# A nanobody on a mixed helical and acidic surface of CutA

The target is the divalent-cation tolerance protein CutA from a Saprospiraceae bacterium, a member of a widespread family named for its link to metal tolerance in bacteria. The binder is a nanobody, numbered here sequentially along the chain shown, not by an antibody scheme.

Target sequence: MKNKIVLFYVPFPSEKSASKISNYLLINELAVCIQAFKVISNYIWNEKITKGNECIAIIKTNKQNEKSAFQYIASNHPYEVPCIIKLKGRVNKKYASWMNELIT

Starting binder sequence: QVQLQESGGGLVQAGGSLRLSCAASGYTVTTYPNGWYRQAPGKEREFVAAISRKGYLFYADSVKGRFTISRDNAKNTVYLQMNSLKPEDTAVYYCAAGFVSVDDASYWGQGTQVTVSS

A model of the two together, with the target as the first chain:
Amino acid sequence: MKNKIVLFYVPFPSEKSASKISNYLLINELAVCIQAFKVISNYIWNEKITKGNECIAIIKTNKQNEKSAFQYIASNHPYEVPCIIKLKGRVNKKYASWMNELIT
Amino acid sequence: QVQLQESGGGLVQAGGSLRLSCAASGYTVTTYPNGWYRQAPGKEREFVAAISRKGYLFYADSVKGRFTISRDNAKNTVYLQMNSLKPEDTAVYYCAAGFVSVDDASYWGQGTQVTVSS
């Protein structure tokens, strides 16, 4: 687990829905940090290019909590079929130590 | 068996203070996130404040700067210090443990009435 981080990239229909899940991940110590930003999404729906507004959350956690964090996000997401992209990476040592102290 | 018992509610004038206590038994207060919810007549129960297992503090926007959550691990007790009380703070206040959703928890106390008069 040394110097490793797990990110979830998760679109939400609104900033409010992203905040709701983010607060509970933090309170339950399943994530250390969530960053969110508004986006314009373009996608194919009913055979047409459709434009919509969404909020992306980048959820930072560790290997120990990744399964529990995923299960909570998937079970409580407002979309019937949410997109939950898991990314694995390395992070600087001091950040990894700080993260693992807070959520392990 | 987990039990949560609130105390310290009562009638207070606007601008005043109260301290709520939640005595926990059947678990150690560092085992779960602990917190407070409130429910005013005719309204849904709402989140007020929480303290995580490791001691991180969370507050609803409506109470930030006025309310302080804390715990005493030796007494196995969670507190809510309520300052600068407003009539809008009138509600039954519930101690809670083990947060599972926006307005739900694994364990609940029976509640204590707080009434703020103008």

The site poses a mixed chemical problem. One target helix presents Lys20, Asn23, Tyr24, Ile27 and Asn28, so a basic group, polar groups, an aromatic ring and a greasy side chain lie close together. Acidic Glu29 follows in a loop, and the chain's last residues, Glu101 to Thr104, form another edge. A binder must cover the greasy parts while satisfying the charges around them.

In the starting design, the binder's Pro33 (CDR1), Ala50 and Phe58 (both CDR2) and Phe99 (CDR3) lie against the target's Ile27. Ser52, Arg53 and Lys54 in CDR2 engage Glu29, Tyr56 meets Leu102, and Val102 in CDR3 covers Lys20 and Tyr24. Structures and outcomes alike are computed, not measured: each effect comes from comparing a structure prediction model's interface scores. The starting design is the first template, and each candidate is compared with the template of its moment.

1. The first candidate carries the edit Ser52 to Ala, in CDR2. Predicted binding is unchanged, and the template stays as it is. Ser52 hydrogen-bonds to the target's Glu29 and touches it; Ala52 keeps the touch but loses the bond. That bond may matter little here because the binder's Arg53 and Lys54 also engage Glu29.

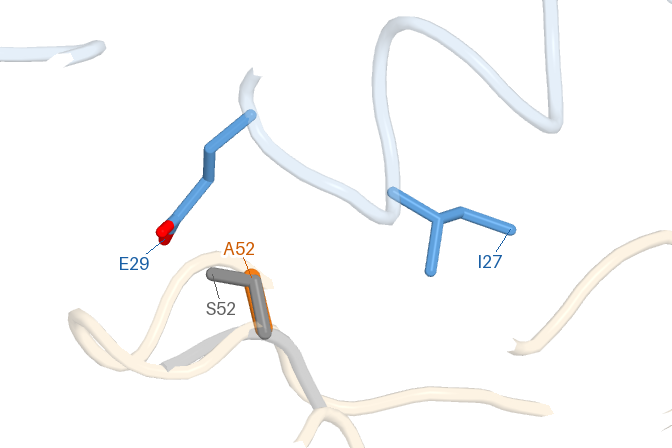
The binder's Ser52 to Ala edit, old side chain in gray and new one in orange, near the target's Ile27 and Glu29 in blue. In every panel, a dashed line is a polar contact in that particular model; only those that persist from model to model count as bonds in the text.

2. Two edits come together: Arg53 to Lys in CDR2 and Val102 to Met in CDR3. Predicted affinity increases, and both enter the template. Arg53 forms a salt bridge with the target's Glu29, whereas Lys53 makes only slight contact with it. Val102 covers Lys20 and Tyr24; Met102 reaches Asn23 and Ile27 as well. The longer side chain's wider coverage is a likely contributor, but the pair is not separated.

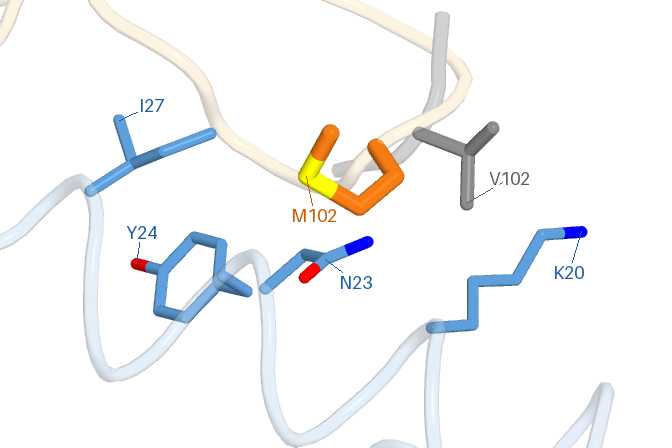
The binder's Val102 to Met edit beside the target's Lys20, Asn23, Tyr24 and Ile27.

3. This candidate joins Val100 to Ile and Asp103 to Gly, both in CDR3. The predicted effect is negative, and neither edit is kept. Ile100 gains contact with the target's Ile27 and a backbone hydrogen bond to Asn28, where Val100 has only faint contacts. Gly103, however, loses Asp103's salt bridge with Lys20, and the binder's Met102 no longer covers Tyr24. The lost charge pairing may outweigh the gains, though the edits are not tested apart.

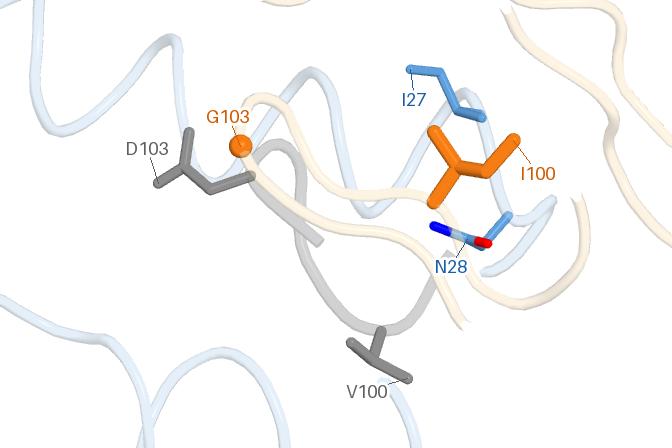
The binder's Val100 to Ile and Asp103 to Gly edits near the target's Ile27 and Asn28, with the old binder laid onto the new pose.

4. Pro33 to Ala in CDR1 is paired with Ala50 to Ser in CDR2. Predicted binding is reduced, and the template stands. Both original residues rest against the target's Ile27; Ala33 and Ser50 each touch it only weakly. Less greasy contact with Ile27 is a plausible reason, shared between the two edits.

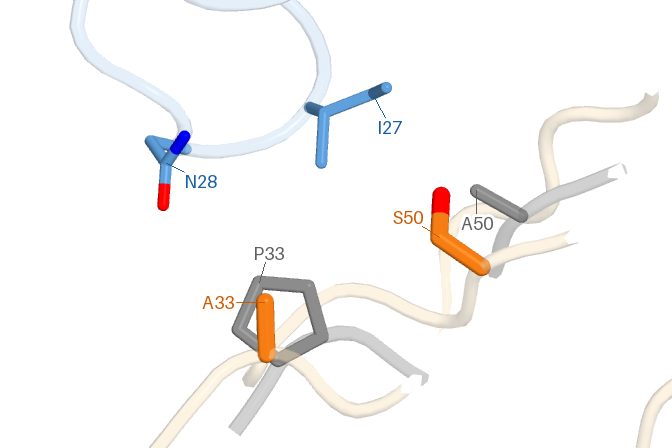
The binder's Pro33 to Ala and Ala50 to Ser edits near the target's Ile27 and Asn28.

5. Here the edits are Pro33 to Val and Val100 to Thr. Predicted affinity holds level, so neither is adopted. Val33 keeps the contact with the target's Ile27 and adds Asn28. Thr100, like Val100, stays at the margin near Tyr24 and Tyr72, now also near Asn76. The binder's Met102 loses Ile27, which may offset the gain at position 33.

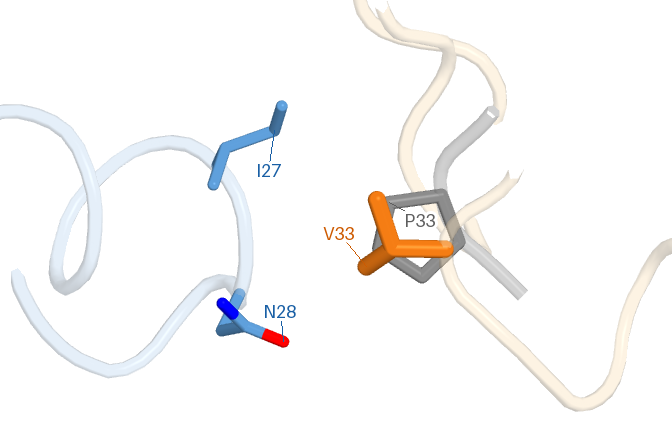
The binder's Pro33 to Val edit beside the target's Ile27 and Asn28.

6. Val100 to Thr is now tried alone. It is predicted to make no real difference, and Val100 remains. Both side chains only graze the target's Tyr24 and Tyr72. With so little contact, exchanging a methyl group for a hydroxyl probably has little to act on.

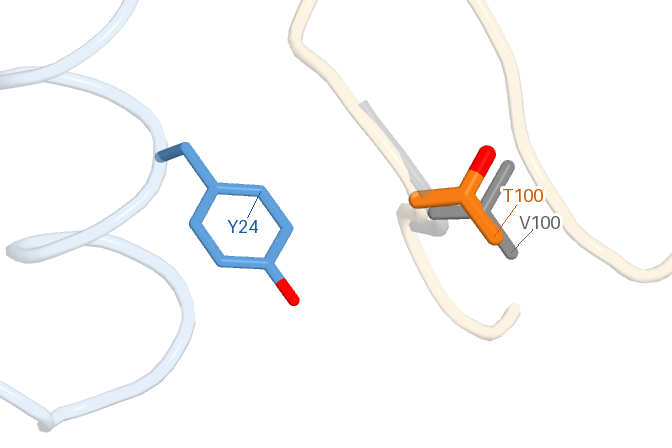
The binder's Val100 to Thr edit near the target's Tyr24.

7. Ser52 to Ala returns, this time with Lys53 to Leu. The pair is expected to reduce affinity greatly and is dropped. Ser52 hydrogen-bonds to the target's Glu29 and Lys53 lies lightly near it; for the candidate, the model finds no reliable placement, so new contacts cannot be read. Replacing a positive charge with a greasy side chain beside an acid is a reasonable suspect, since Ser52 to Ala alone was neutral in the starting design.

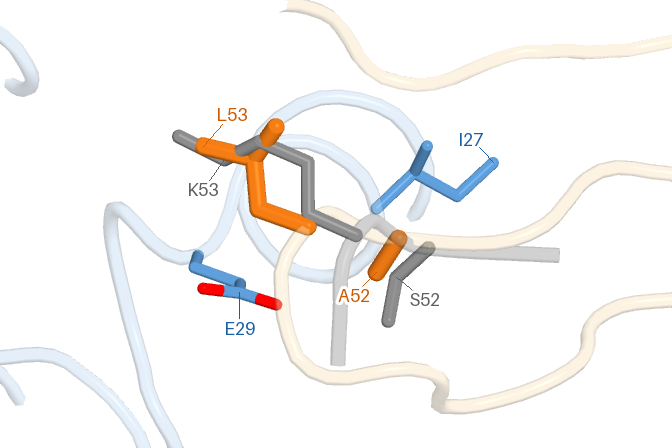
The binder's Ser52 to Ala and Lys53 to Leu edits near the target's Ile27 and Glu29.

8. Pro33 to Val is examined by itself. Predicted binding does not change, and Pro33 stays. Val33 still covers the target's Ile27 and adds contact with Asn28. Both side chains are compact and greasy, which probably explains why they are interchangeable here.

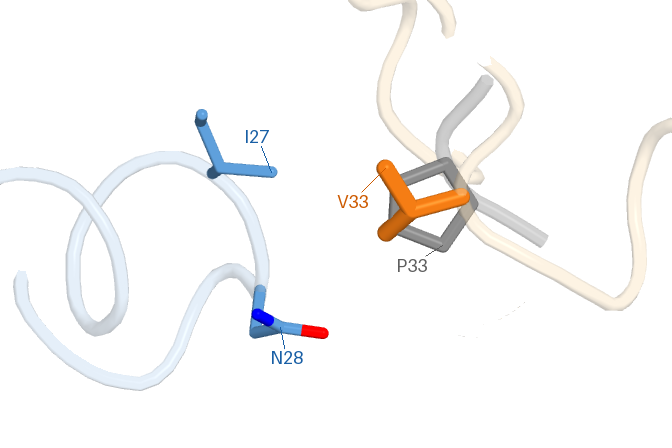
The binder's Pro33 to Val edit, on its own, beside the target's Ile27 and Asn28.

9. The edits are Lys54 to Asn in CDR2 and Met102 to Tyr in CDR3. Predicted affinity falls sharply, and the template is retained. Lys54 makes a backbone hydrogen bond to the target's Glu29, lies against Glu29 and Leu102, and uses its side chain to bond the backbones of Glu101 and Thr104. Met102 covers Lys20, Asn23, Tyr24 and Ile27. No dependable pose emerges for the candidate. Asn is shorter than Lys and uncharged, so it may not replace that reach, but Tyr102 could be equally to blame.

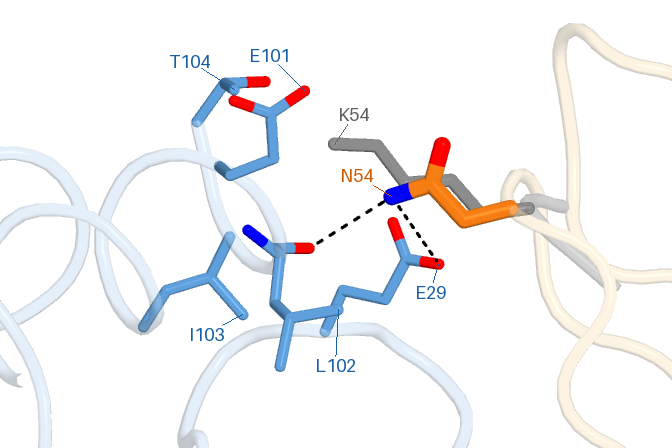
The binder's Lys54 to Asn edit near the target's Glu29, Glu101, Leu102, Ile103 and Thr104.

10. Tyr56 to Ser in CDR2 accompanies Phe99 to Val in CDR3. The predicted effect is negative, and both originals remain. Tyr56 rests on the target's Glu29 and Leu102, while Ser56 only brushes Leu102. Val99 keeps Ile27 and gains a backbone hydrogen bond to Asn28, but loses Phe99's contact with Tyr24; the binder's Met102 loses Tyr24 too. Two aromatic side chains give way to smaller ones, and the lost surface is a likely cause.

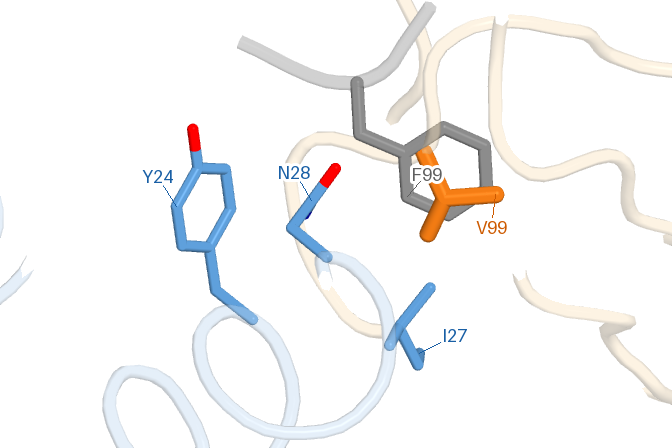
The binder's Phe99 to Val edit near the target's Tyr24, Ile27 and Asn28.

11. One edit is made, Phe58 to Leu in CDR2. Predicted affinity increases greatly, and Leu58 joins the template. Phe58 lies on the target's Leu26 and Ile27; Leu58 instead meets Asn23. Elsewhere, the binder's Ser52 gains Ile27 and Tyr56 gains a side-chain hydrogen bond to the backbone of Leu102, though Met102 loses Ile27. The smaller side chain may let its neighbors settle closer, but the contacts do not fully explain so large an effect.

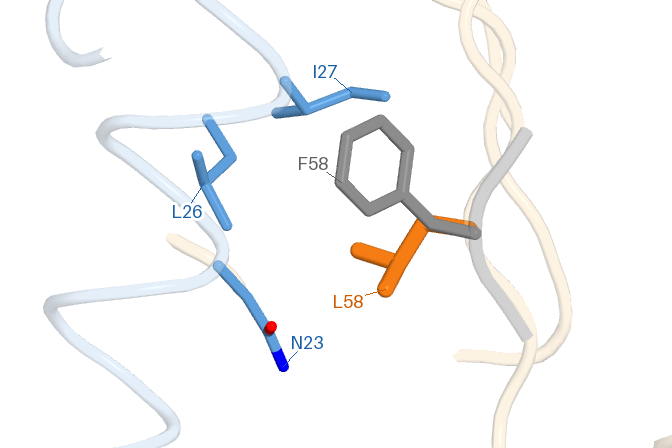
The binder's Phe58 to Leu edit near the target's Asn23, Leu26 and Ile27.

12. Leu58 to Phe, a reversal, is combined with Ser101 to Gly in CDR3. Predicted binding is greatly reduced, and Leu58 stays. Phe58 returns to the target's Leu26 and Ile27. Ser52 loses Ile27, and Tyr56 loses both Glu29 and its bond to Leu102, despite new contacts from Phe47, Lys53 and Phe99. This fits the cost of Phe58 seen before; any share due to Gly101, which retains only a faint touch on Tyr24, is unresolved.

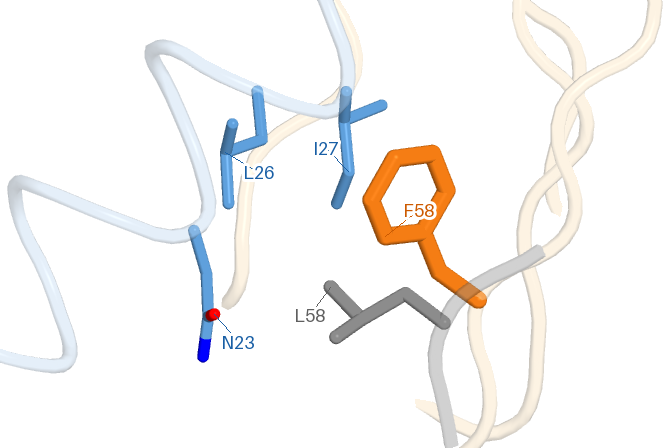
The binder's Leu58 to Phe edit near the target's Asn23, Leu26 and Ile27.

13. Ala50 to Ile and Met102 to Phe are made together. The pair is expected to weaken binding greatly, and the template is unchanged. Ile50 keeps Ala50's contact with the target's Ile27. Phe102 holds Asn23 but gives up Lys20 and Tyr24, which Met102 covers. A rigid ring may fit this varied patch less well than flexible Met, though Ile50 may also contribute.

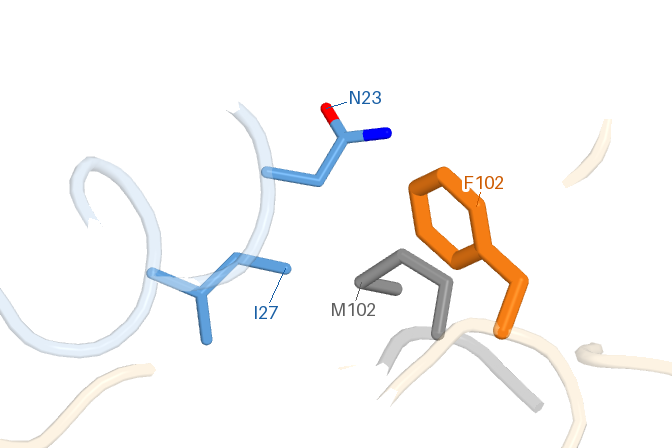
The binder's Met102 to Phe edit near the target's Asn23 and Ile27, with the old binder laid onto the new pose.

14. The next pair is Pro33 to Phe and Asp103 to Tyr. Predicted affinity drops steeply, and neither edit is kept. Pro33 lies against the target's Asn28, and Asp103 forms a salt bridge with Lys20. The model gives no trustworthy position for the candidate. Tyr103 cannot supply the lost negative charge and Phe33 is much bulkier than Pro; either could be responsible.

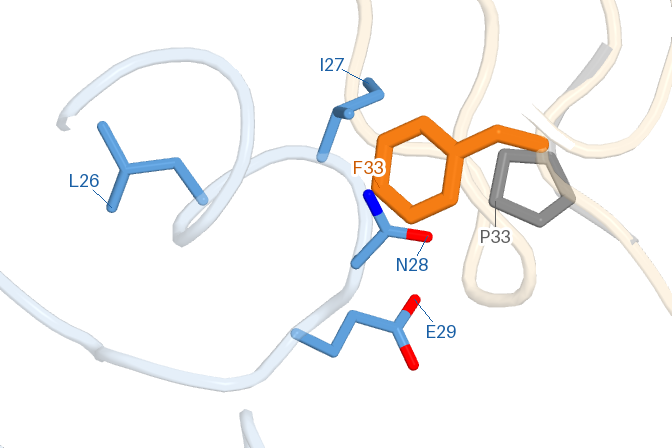
The binder's Pro33 to Phe edit near the target's Leu26, Ile27, Asn28 and Glu29, with the variant laid onto the earlier design's pose.

15. Ala50 to Ile is now joined by Lys54 to Arg. Predicted binding is reduced, so the template persists. Arg54 preserves Lys54's contacts and adds a salt bridge with the target's Glu29. Yet Lys53 loses its backbone hydrogen bond to Glu29, and Phe99 loses Tyr24 and Ile27. The added bulk at both positions may disturb these neighbors, but the individual shares are unknown.

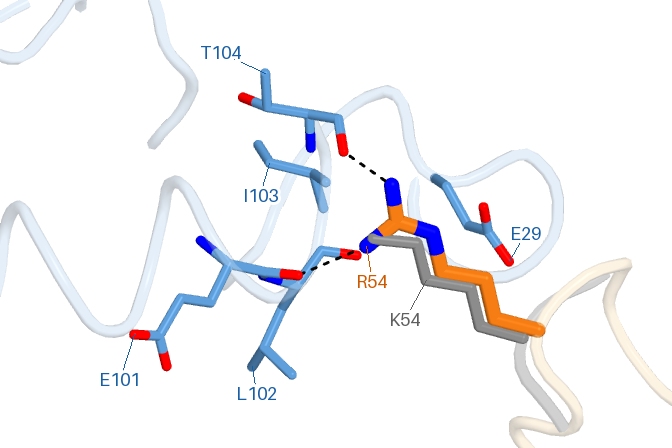
The binder's Lys54 to Arg edit near the target's Glu29, Glu101, Leu102, Ile103 and Thr104.

16. Lys53 to Glu is paired with Ser101 to Gly. A large loss of affinity is predicted, and both edits are set aside. Glu53 keeps the backbone hydrogen bond to the target's Glu29 but brings a second negative charge close to it. Gly101 still grazes Tyr24 and Tyr72, losing Asn76. Charge repulsion is the likeliest reason, with Gly101's part untested.

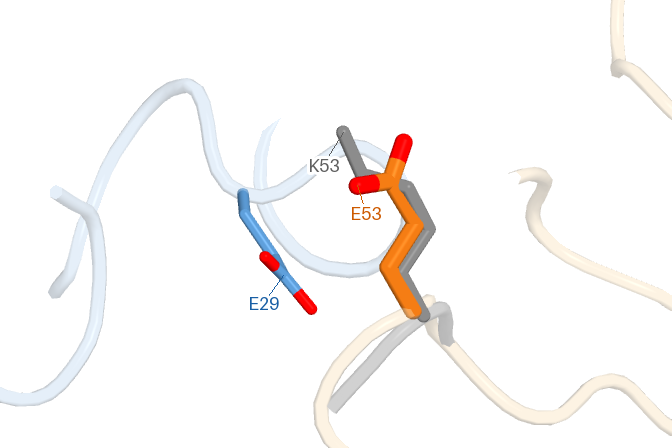
The binder's Lys53 to Glu edit beside the target's Glu29.

17. The candidate combines Ser52 to Ile with Tyr56 to Phe, both in CDR2. The predicted effect is strongly negative, and the template holds. Ser52 touches the target's Ile27 and Glu29 and hydrogen-bonds to Glu29; Tyr56 touches Glu29 and Leu102 and bonds to the backbone of Leu102. The candidate's pose is too uncertain to interpret. Both edits remove a hydroxyl group, so losing these polar links may contribute.

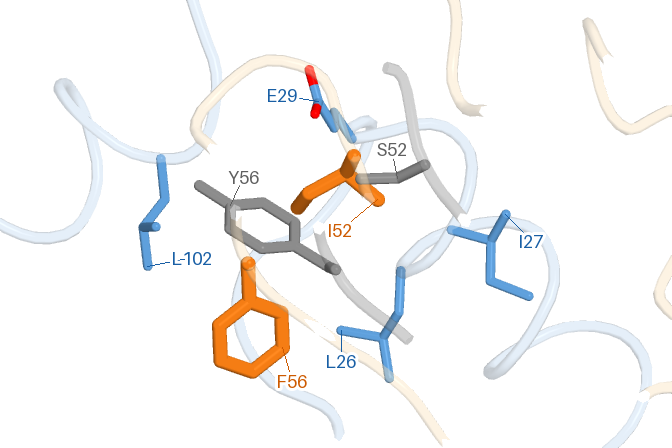
The binder's Ser52 to Ile and Tyr56 to Phe edits near the target's Leu26, Ile27, Glu29 and Leu102.

18. Met102 to Gln is tested alone. It is expected to reduce affinity, and Met102 is retained. Gln102 still rests on the target's Lys20 but loses Asn23 and Tyr24. Gln is similar in length but more polar, so greasy character probably matters here as well as reach.

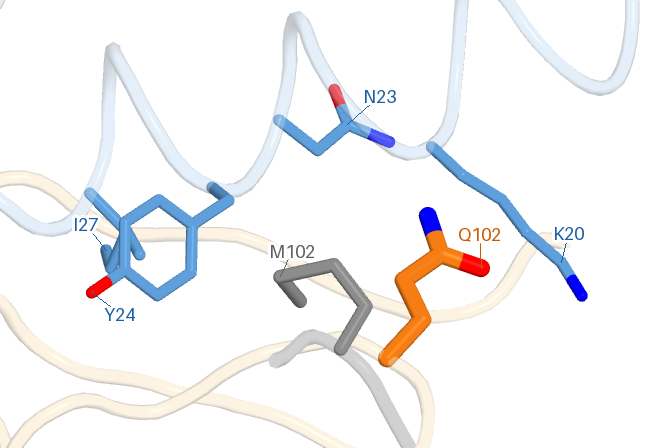
The binder's Met102 to Gln edit near the target's Lys20, Asn23, Tyr24 and Ile27.

The overall best design is the template that holds after this last candidate. It carries Arg53 to Lys, Val102 to Met and Phe58 to Leu, and its predicted affinity is far higher than that of the starting design.

Final binder sequence: QVQLQESGGGLVQAGGSLRLSCAASGYTVTTYPNGWYRQAPGKEREFVAAISKKGYLLYADSVKGRFTISRDNAKNTVYLQMNSLKPEDTAVYYCAAGFVSMDDASYWGQGTQVTVSS

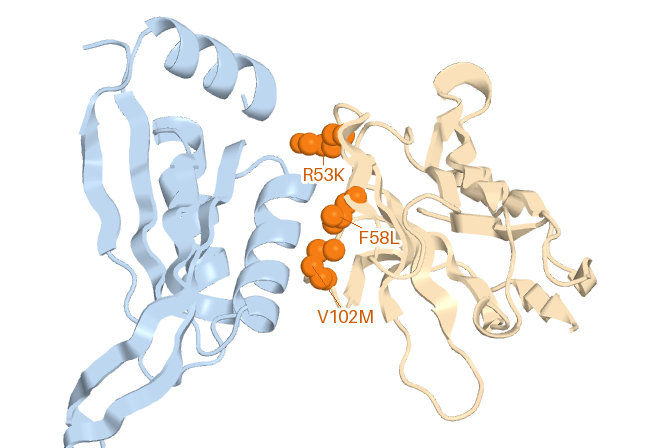
The whole final complex, with the target in pale blue, the binder in pale orange and the side chains that differ from the start as orange spheres.

**What this target wants from a binder**

The predictions favor a binder that covers the target's helix with fitted, mostly greasy side chains and meets Glu29 with positive charge. The clearest evidence is at position 58, where Leu is strongly preferred to Phe, and at position 102, where Met alone is preferred to Gln. Phe and Tyr at 102 also fare badly, but only alongside other edits.

Near Glu29, Lys suits position 53; Leu and Glu there appear only in pairs predicted to be much weaker. Lys54 links Glu29 to the chain's end, and neither Asn nor Arg improves on it in the pairs tried. Tyr56 supports that edge through both its ring and its hydroxyl. Ser52 can become Ala without predicted cost in the starting design, but that single edit is not repeated after Leu58 arrives.

Around Ile27 and Tyr24, Phe99 offers useful aromatic surface, and position 50 seems best left as small Ala. Position 33 accepts Pro or Val equally, while position 100 tolerates Val or Thr. Asp103 is worth keeping opposite Lys20, since both pairs that remove it are predicted to be weaker. Ser101 is also the cautious choice, although Gly there is never isolated. Overall, the predictions advise against negative charge beside Glu29, extra bulk where the fit is already close, and loss of the greasy contact at position 102.